Client: The target is a DUF3168 domain-containing protein from Burkholderiales: MASAESVTYGALKALAGGRVYPDVAPASPVKPYIVYQSVGGTDETTFDGADTLQNSRMQVSVWSISRSEAASIIKQVRAALTAEPVQGVPIGAPVSVYEDDTKLYGSQQDFSIWYQE

The starting antibody Fv, numbered sequentially along each chain, is: VH: EVQLQESGPSLVKPSQTLSLTCSVTGDLRSSIMLSWIRKFPGNKLEYMGYILLDGETNYHPSLKSRISITRDTSKNQHYLQLSSVTTEDTATYYCANGFGEYWGEGTLVTVSA VL: DIVLTQSPATLSVTPGDSVSLSCRASQSVSDDLHWYQQKSHESPRLLIKYTDILESGIPSRFSGSGSGTDFTLSINSVETEDFGMYFCQQKYGGSYTFGGGTKLEIK

A model of the two together, with the target as the first chain:
């Protein structure tokens, strides 16, 4: 069975030196790294003839000590998630953030991800 | 800081399998994704492939039928096997972490009858 | 496969000169283009990642620029320790191809 998380990980797993984590990064992570998490799901939308097809809103965050590195990696994330086999749809543009607690630059983008249970 | 070191035979006969080991020490958090690269005579580099922590691999298409990259996380080692070698496989073989921040010293392997 | 063509193949310079090394991709690699240095008897060393981001510990006389298919490594005021081979690498496609290299040598 596929999940939105497994589909997302499968597309991203070679990015950021393989540092791709569901939900939270480990303690004291090596930078850069990617975190992904489901932040919403389908409002029971169905395609004709595909009753098992599900949707998730997946937020992907890239964290780095360099703002431009985070921006570079989120472009790779977008390329990976919009290509086959995932063919996800970007929701909005990437958002730049800074986390004062960790002193890291973040680049975040949401994707509409379709997957089959 | 991560240190990588290649080991294995320096001479292999044609049609045999080339087997190399990469030993990794230091901060293993930088060694989630591990790779093999080779440098041919004439200073040409070829990325051979990588292995992820979960064991999944990706190989250069030209090598896919002959290459196997494996790892033993309990020993902090990863391995290269290249089957059916020819003199064209003569090269210096390097292991590196997946982004290429840390490289081993390299080991010259000569394929000769 | 994405082919990276580096030029010139050899660049002869005097210490103190400023130089530019070219890397051209056969198709767009976005900014997923990285530069390595390899001195005689040493392993490759990462200099620049993602086109223009200097790796930690690399002198600021090195810089990168470009996008898509055309990329440049610049060395401002070459030092004697800079002579050696320079390679570009793309990680946009799955094969992670290297360019053919540029040899930087003393004139």
């Amino acid at each position: 069975m596929a999940s939105a998380e497994s589909v997302t990980y499968g597309a991203l797993k070679a990015l950021a030196g393989g540092r791709v984590y569901p939900d939270v990064a480990p303690a004291s992570p090596v930078k850069p790294y990617i975190v992904y998490q489901s932040v919403g799901g389908t409002d029971e939308t169905t395609f004709d003839g595909a009753d098992t097809l599900q949707n998730s809103r997946m937020q992907v965050s890239v964290w780095s000590i360099s703002r431009s590195e985070a921006a570079s990696i989120i472009k790779q994330v977008r390329a990976a998630l919009t290509a086959e086999p995932v063919q996800g749809v970007p929701i909005g543009a990437p958002v730049s953030v800074y986390e004062d607690d960790t002193k890291l630059y973040g680049s975040q983008q949401d994707f509409s991800i379709w997957y089959q249970e | 800081e991560v240190q990588l070191q290649e080991s294995g035979p320096s001479l292999v006969k044609p049609s045999q399998t080339l087997s190399l080991t990469c030993s990794v020490t230091g901060d293993l958090r930088s060694s989630i994704m591990l790779s093999w690269i080779r440098k041919f005579p004439g200073n040409k580099l070829e990325y051979m492939g990588y292995i992820l922590l979960d064991g999944e691999t990706n190989y250069h298409p030209s090598l896919k039928s002959r290459i196997s990259i494996t790892r033993d996380t309990s020993k902090n080692q990863h391995y290269l096997q290249l089957s059916s070698v020819t003199t064209e496989d003569t090269a210096t073989y390097y292991c590196a972490n997946g982004f290429g921040e840390y490289w081993g010293e390299g080991t010259l392997v000569t394929v000769s009858a | 496969d994405i082919v990276l063509t580096q030029s010139p193949a050899t660049l002869s310079v005097t210490p103190g000169d400023s130089v530019s090394l070219s890397c051209r991709a056969s198709q767009s690699v976005s900014d997923d283009l990285h530069w390595y240095q390899q001195k005689s008897h040493e392993s490759p060393r990462l200099l620049i990642k993602y086109t223009d981001i200097l790796e930690s510990g690399i002198p600021s006389r090195f810089s990168g620029s470009g996008s898509g298919t055309d990329f440049t490594l610049s060395i401002n005021s070459v030092e004697t320790e800079d002579f050696g081979m320079y390679f570009c690498q793309q990680k946009y496609g799955g094969s992670y191809t290297f360019g053919g290299g540029t040899k930087l040598e003393i004139k």

Consultant: Every structure and binding effect discussed here is a computational prediction, not a measurement.

Client: How would R to P at VH position 29, with Y to S at VL position 96, change the interaction?

Consultant: It would be expected to weaken it. VH R29 hydrogen-bonds to the backbone of target S28, and VL Y96 grazes target A14. Neither replacement keeps a steady contact, and VH I32 leaves target G18 and R19.

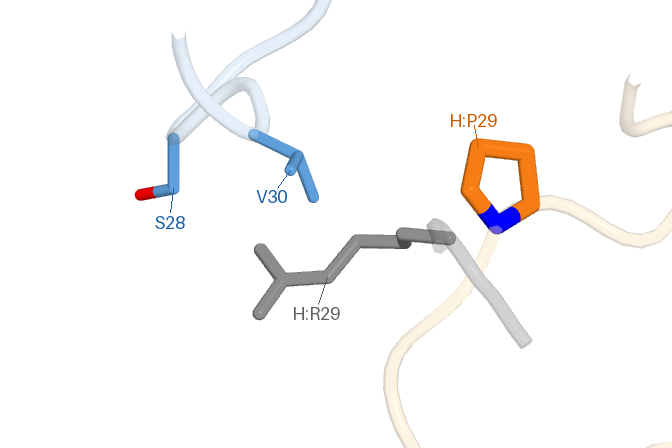
R to P at VH position 29 near target S28 and V30, with the old side chain gray, the new one orange and target residues blue. Each close-up shows one of several predicted models, with close polar atoms joined by dashes; the text follows the consensus of the predictions, so the two can differ.

Client: Would Y to I at VH position 50, with Y to Q at VL position 50, be a step backward?

Consultant: Yes, predicted binding worsens sharply. VH Y50 rests on target A14, and VL Y50 covers E69, S72, I73 and Q76 on a target helix. The variant has no reliable pose, perhaps because it loses both rings' packing.

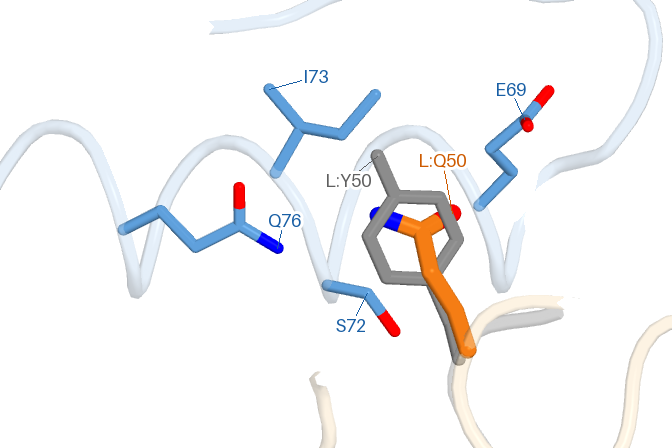
Y to Q at VL position 50, overlaid on the earlier pose, with target E69, S72, I73 and Q76.

Client: Can you tell me whether R to S at VH position 29, with Y to S at VH position 50, improves or worsens binding?

Consultant: It worsens predicted binding greatly. The serines, probably too short, lose the contacts with target S28 and A14. VH I32 also leaves target G18 and R19, and new packing by VH L52 and D54 apparently cannot compensate.

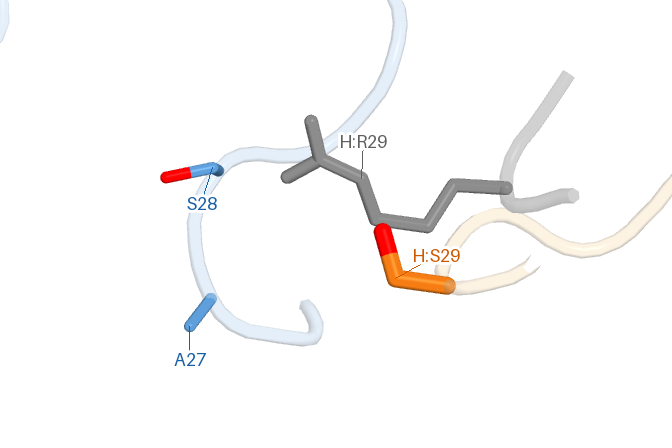
R to S at VH position 29 near target A27 and S28, with the old binder overlaid on the new pose.

Client: Say whether M to H at VH position 33, with Y to H at VL position 50, raises binding.

Consultant: It doesn't; predicted binding falls steeply. Flexible, nonpolar VH M33 lies against target A14 and G17, while VL Y50 covers the helix. The variant cannot be placed with confidence, so neither histidine can be singled out.

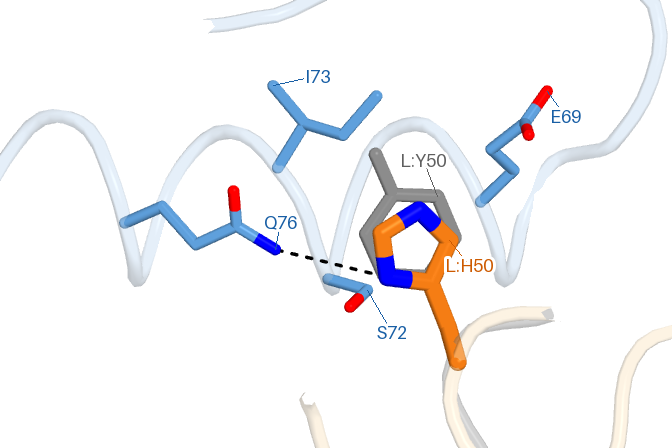
Y to H at VL position 50, with target E69, S72, I73 and Q76.

Client: How would Y to W at VH position 50, with D to F at VL position 31, change the interaction?

Consultant: It would weaken it greatly, by prediction. VL D31 hydrogen-bonds to target S72 and forms a salt bridge with target K75. Phenylalanine can do neither, and tryptophan may crowd target A14, though there is no dependable pose to check.

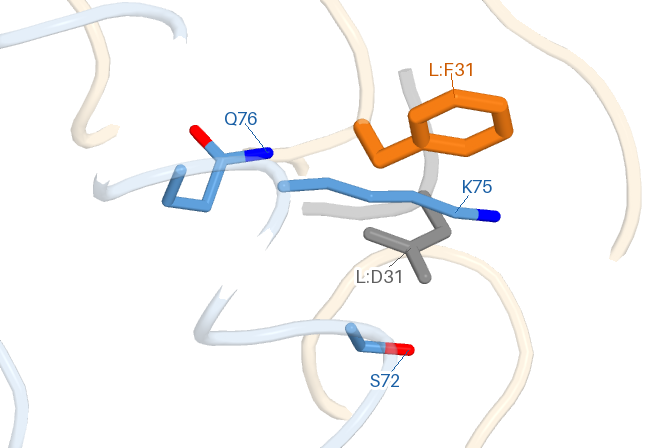
D to F at VL position 31, with target S72, K75 and Q76.

Client: Would M to P at VH position 33, with I to V at VL position 53, be a step backward?

Consultant: Yes, modelled binding is far worse, and the pose uncertain. Shorter side chains may sacrifice the packing of VH M33 on target A14 and G17, and of VL I53 on target S68 and E69.

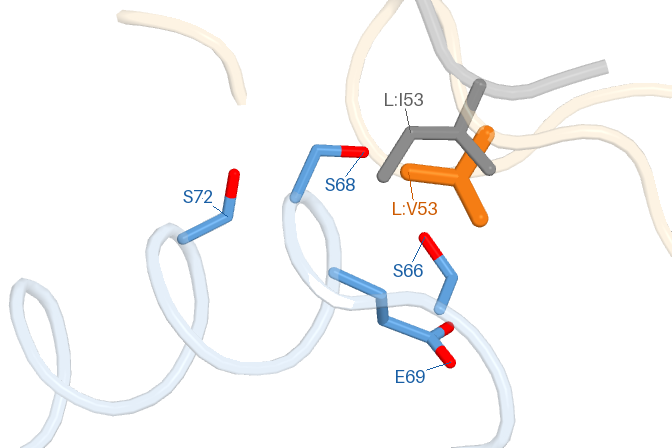
I to V at VL position 53, with target S66, S68, E69 and S72.

Client: Does I to P at VH position 32, with L to F at VH position 53, improve or worsen binding?

Consultant: It improves predicted binding, and this variant replaces the start as the running best. Proline keeps isoleucine's contacts with target G18 and R19, while phenylalanine brushes target Y9 where leucine has no steady partner. VH R29 trades its bond to target S28 for a backbone hydrogen bond to target Y21 and packing against target P26. Proline may stiffen the loop usefully, but the mutations' effects cannot be separated.

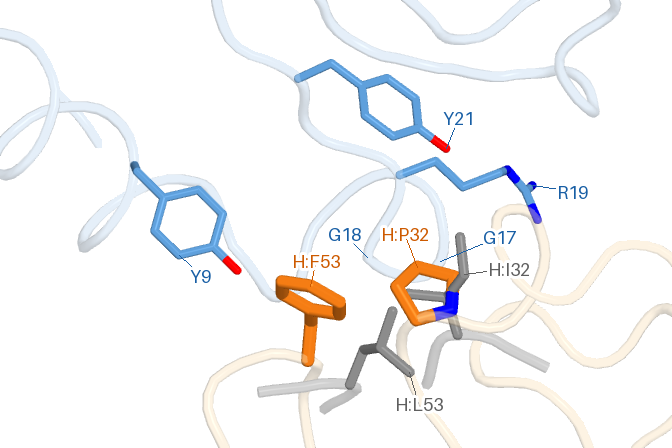
I to P at VH position 32 and L to F at VH position 53, with target Y9, G18, R19 and Y21.

Client: Say whether M to T at VH position 33, with S to L at VL position 56, raises binding.

Consultant: It doesn't; computed binding drops sharply. Threonine only skims target G17 and G18, where methionine fits closely. Leucine makes fuller contact with target I65 than serine does, but that seems too little to offset looser packing on the glycines.

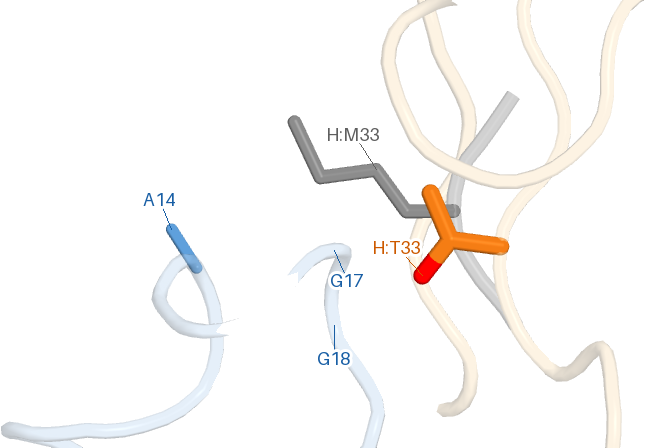
M to T at VH position 33, with target A14, G17 and G18.

Client: How would S to A at VH position 30, with P to I at VH position 32, change the interaction?

Consultant: It would weaken it severely in the prediction, and the pose changes. VH position 30 loses target V30, and VH position 32 moves from target G18 and R19 to V89, S112 and W114. The contacts don't explain the move.

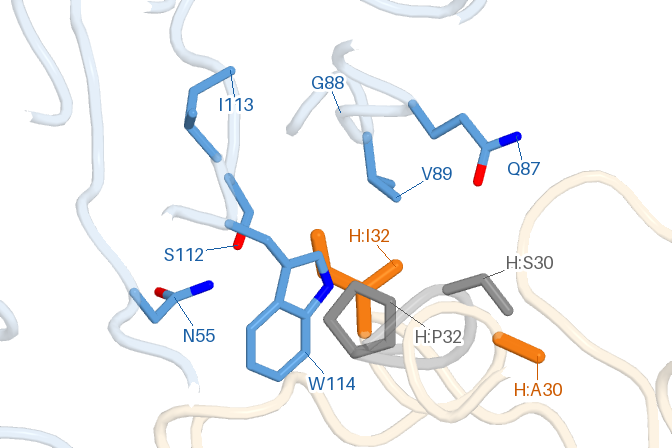
P to I at VH position 32 and S to A at VH position 30 near target V89, S112 and W114, with the old binder overlaid on the new pose.

Client: Would D to L at VH position 54, with I to S at VL position 53, be a step backward?

Consultant: Yes, a large one in predicted binding. VH D54's salt bridge with target K13 gives way to a faint touch on target Y9. Serine adds hydrogen bonds to target S68 and E69, where isoleucine only packs, so the lost charge seems the likelier cause.

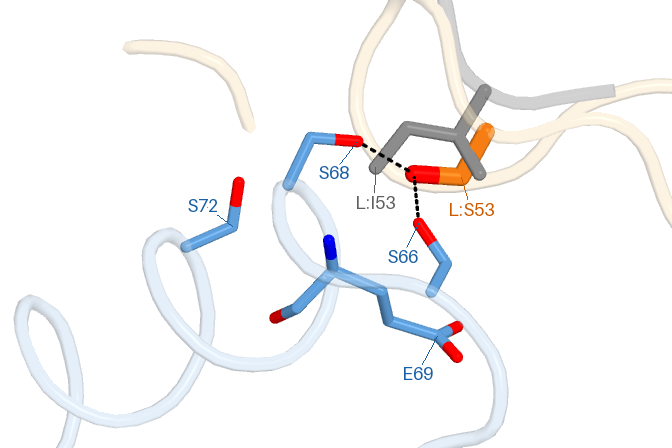
I to S at VL position 53, with target S66, S68, E69 and S72.

Client: Can you tell me whether E to Y at VH position 56, with K to H at VL position 49, improves or worsens binding?

Consultant: It worsens modelled binding greatly. Tyrosine still touches target K13 and histidine hydrogen-bonds to target E69, but the salt bridges to both are gone. Contact alone appears a poor substitute for opposite charge.

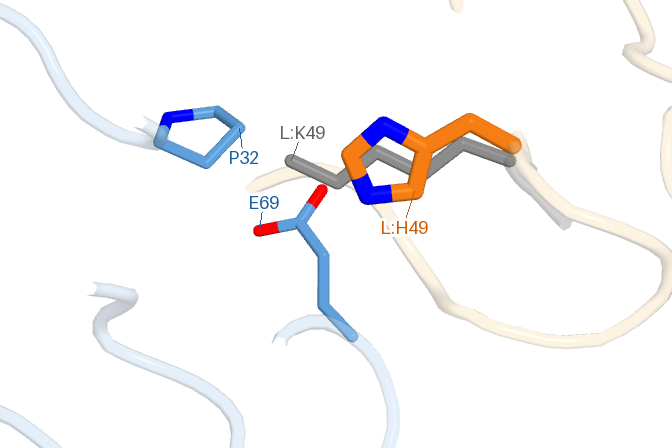
K to H at VL position 49, with target P32 and E69.

Client: Say whether P to L at VH position 32, with I to V at VL position 53, raises binding.

Consultant: It doesn't; expected binding is far lower. Valine retains target S68 and E69, but leucine sits on target R19 and Y21 instead of G18 and R19. VH R29 loses its backbone bond to target Y21, suggesting a disturbed loop.

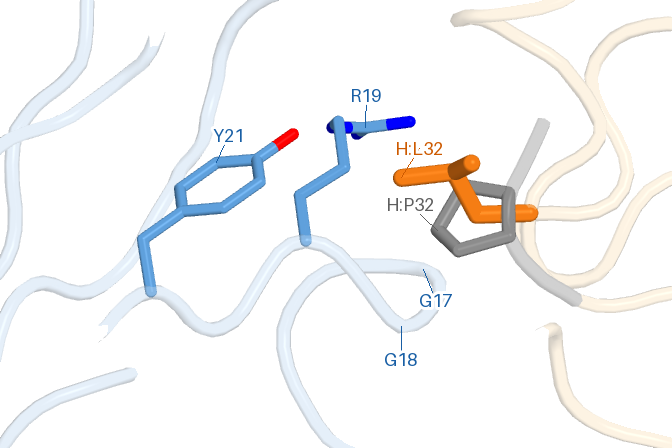
P to L at VH position 32, with target G17, G18, R19 and Y21.

Client: How would S to W at VH position 30, with Y to S at VL position 50, change the interaction?

Consultant: It is predicted to weaken it. Tryptophan merely keeps the contact with target V30. VL S50 hydrogen-bonds to target S72 but gives up tyrosine's broad helix packing and bond to target Q76, plausibly a poor trade.

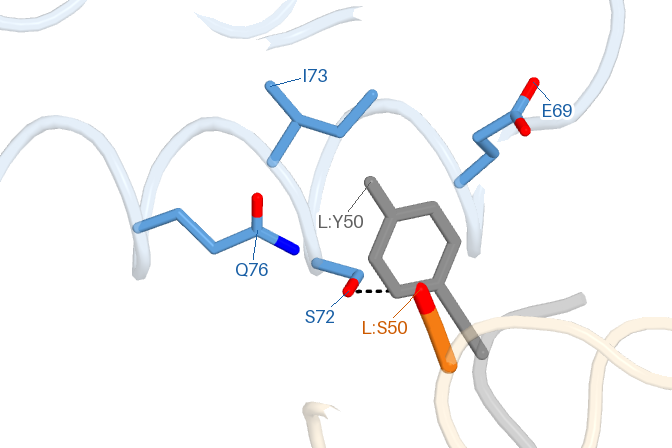
Y to S at VL position 50, with target E69, S72, I73 and Q76.

Client: Would E to D at VH position 56, with I to T at VL position 53, be a step backward?

Consultant: No, a predicted step forward, and both mutations join the running best. The shorter acid keeps the salt bridge with target K13 and now also packs against it. Threonine stays against target E69 and hydrogen-bonds to target S68, so its hydroxyl may suit this polar patch.

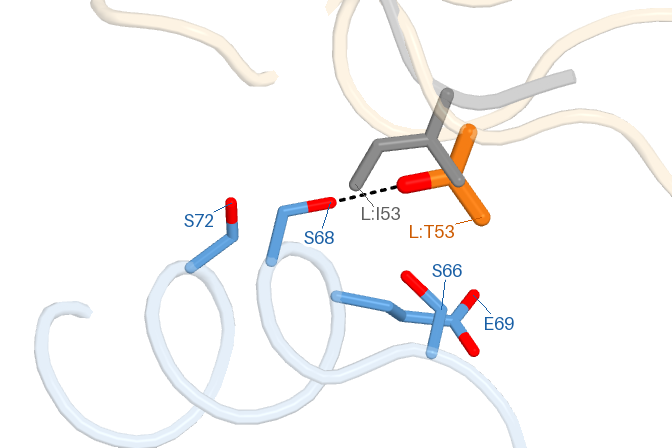
I to T at VL position 53, with target S66, S68, E69 and S72.

Client: Does D to I at VH position 56, with T to I at VL position 53, improve or worsen binding?

Consultant: It worsens predicted binding sharply, leaving no trustworthy pose. Isoleucine side chains can neither pair with target K13 nor hydrogen-bond to target S68. Since earlier designs hold their pose with VL I53, suspicion falls mainly on VH I56.

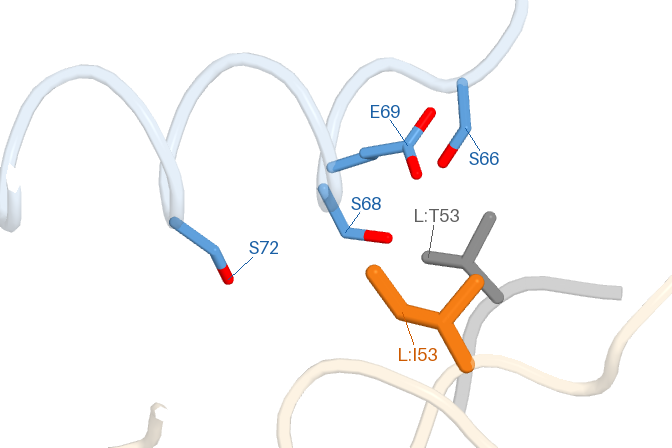
T to I at VL position 53, with target S66, S68, E69 and S72.

Client: Say whether F to L at VH position 99, with Y to H at VL position 50, raises binding.

Consultant: It does in the prediction, and both enter the running best. Leucine keeps phenylalanine's contacts with target G17 and P32. Histidine still lies against target E69 and I73, and hydrogen-bonds to E69 instead of Q76. Its earlier failure may therefore reflect the accompanying VH H33, although the backgrounds differ.

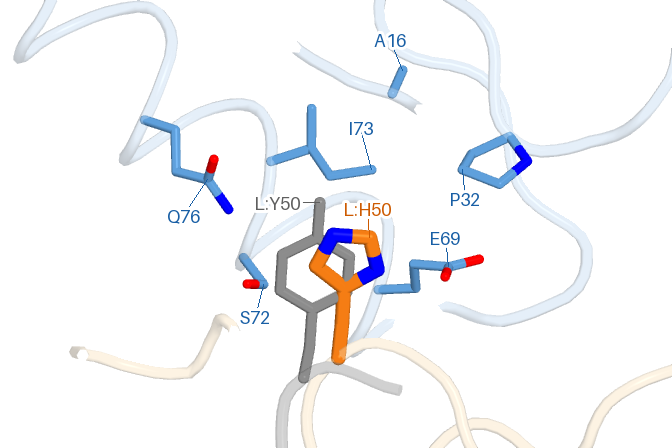
Y to H at VL position 50, with target E69, S72, I73 and Q76.

Client: How would F to S at VH position 53, with D to N at VH position 56, change the interaction?

Consultant: It would be expected to weaken it greatly, and no convincing pose emerges. Serine removes the ring beside target Y9, while asparagine keeps aspartate's shape without the charge that attracts target K13. Either loss could matter.

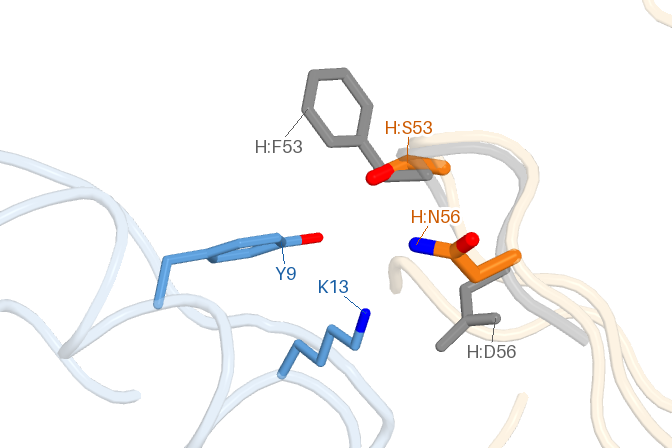
D to N at VH position 56 and F to S at VH position 53, overlaid on the earlier pose, with target Y9 and K13.

Client: Which design is best overall?

Consultant: The one carrying VH P32, F53, D56 and L99 with VL H50 and T53, predicted to bind far better than the start: VH: EVQLQESGPSLVKPSQTLSLTCSVTGDLRSSPMLSWIRKFPGNKLEYMGYILFDGDTNYHPSLKSRISITRDTSKNQHYLQLSSVTTEDTATYYCANGLGEYWGEGTLVTVSA VL: DIVLTQSPATLSVTPGDSVSLSCRASQSVSDDLHWYQQKSHESPRLLIKHTDTLESGIPSRFSGSGSGTDFTLSINSVETEDFGMYFCQQKYGGSYTFGGGTKLEIK

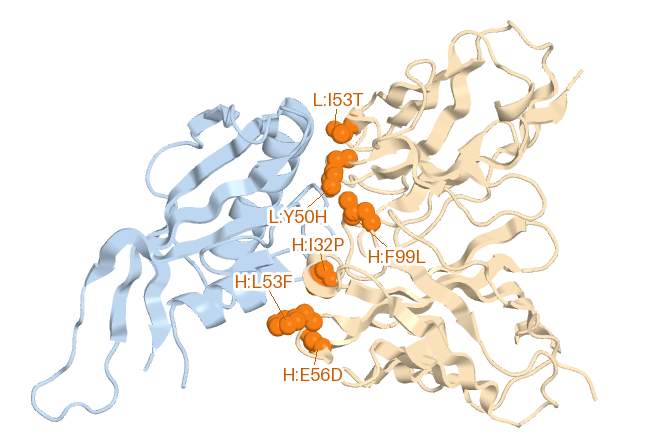
The final complex, with the target pale blue, the binder pale orange and side chains that differ from the start as orange spheres.

Client: What does this target want from a binder?

Consultant: The predictions favor complementary charges: VH D54 and D56 at target K13, VH E101 at target R19, VL D31 at target K75, and VL K49 at target E69.

They also favor close nonpolar packing on the target's G17 to R19 loop, from VH P32, M33 and L99, with VH R29 and S30 reaching target Y21, P26 and V30. Along the helix bearing target E69, they prefer a hydrogen-bonding ring at VL position 50 and a small polar threonine at VL position 53, which bonds to target S66 in the final model.

They disfavor neutralizing the salt bridges, replacing VH R29, P32, M33 or Y50, and removing the ring at VL position 50. Because the mutations come in pairs, each single-position preference remains an inference.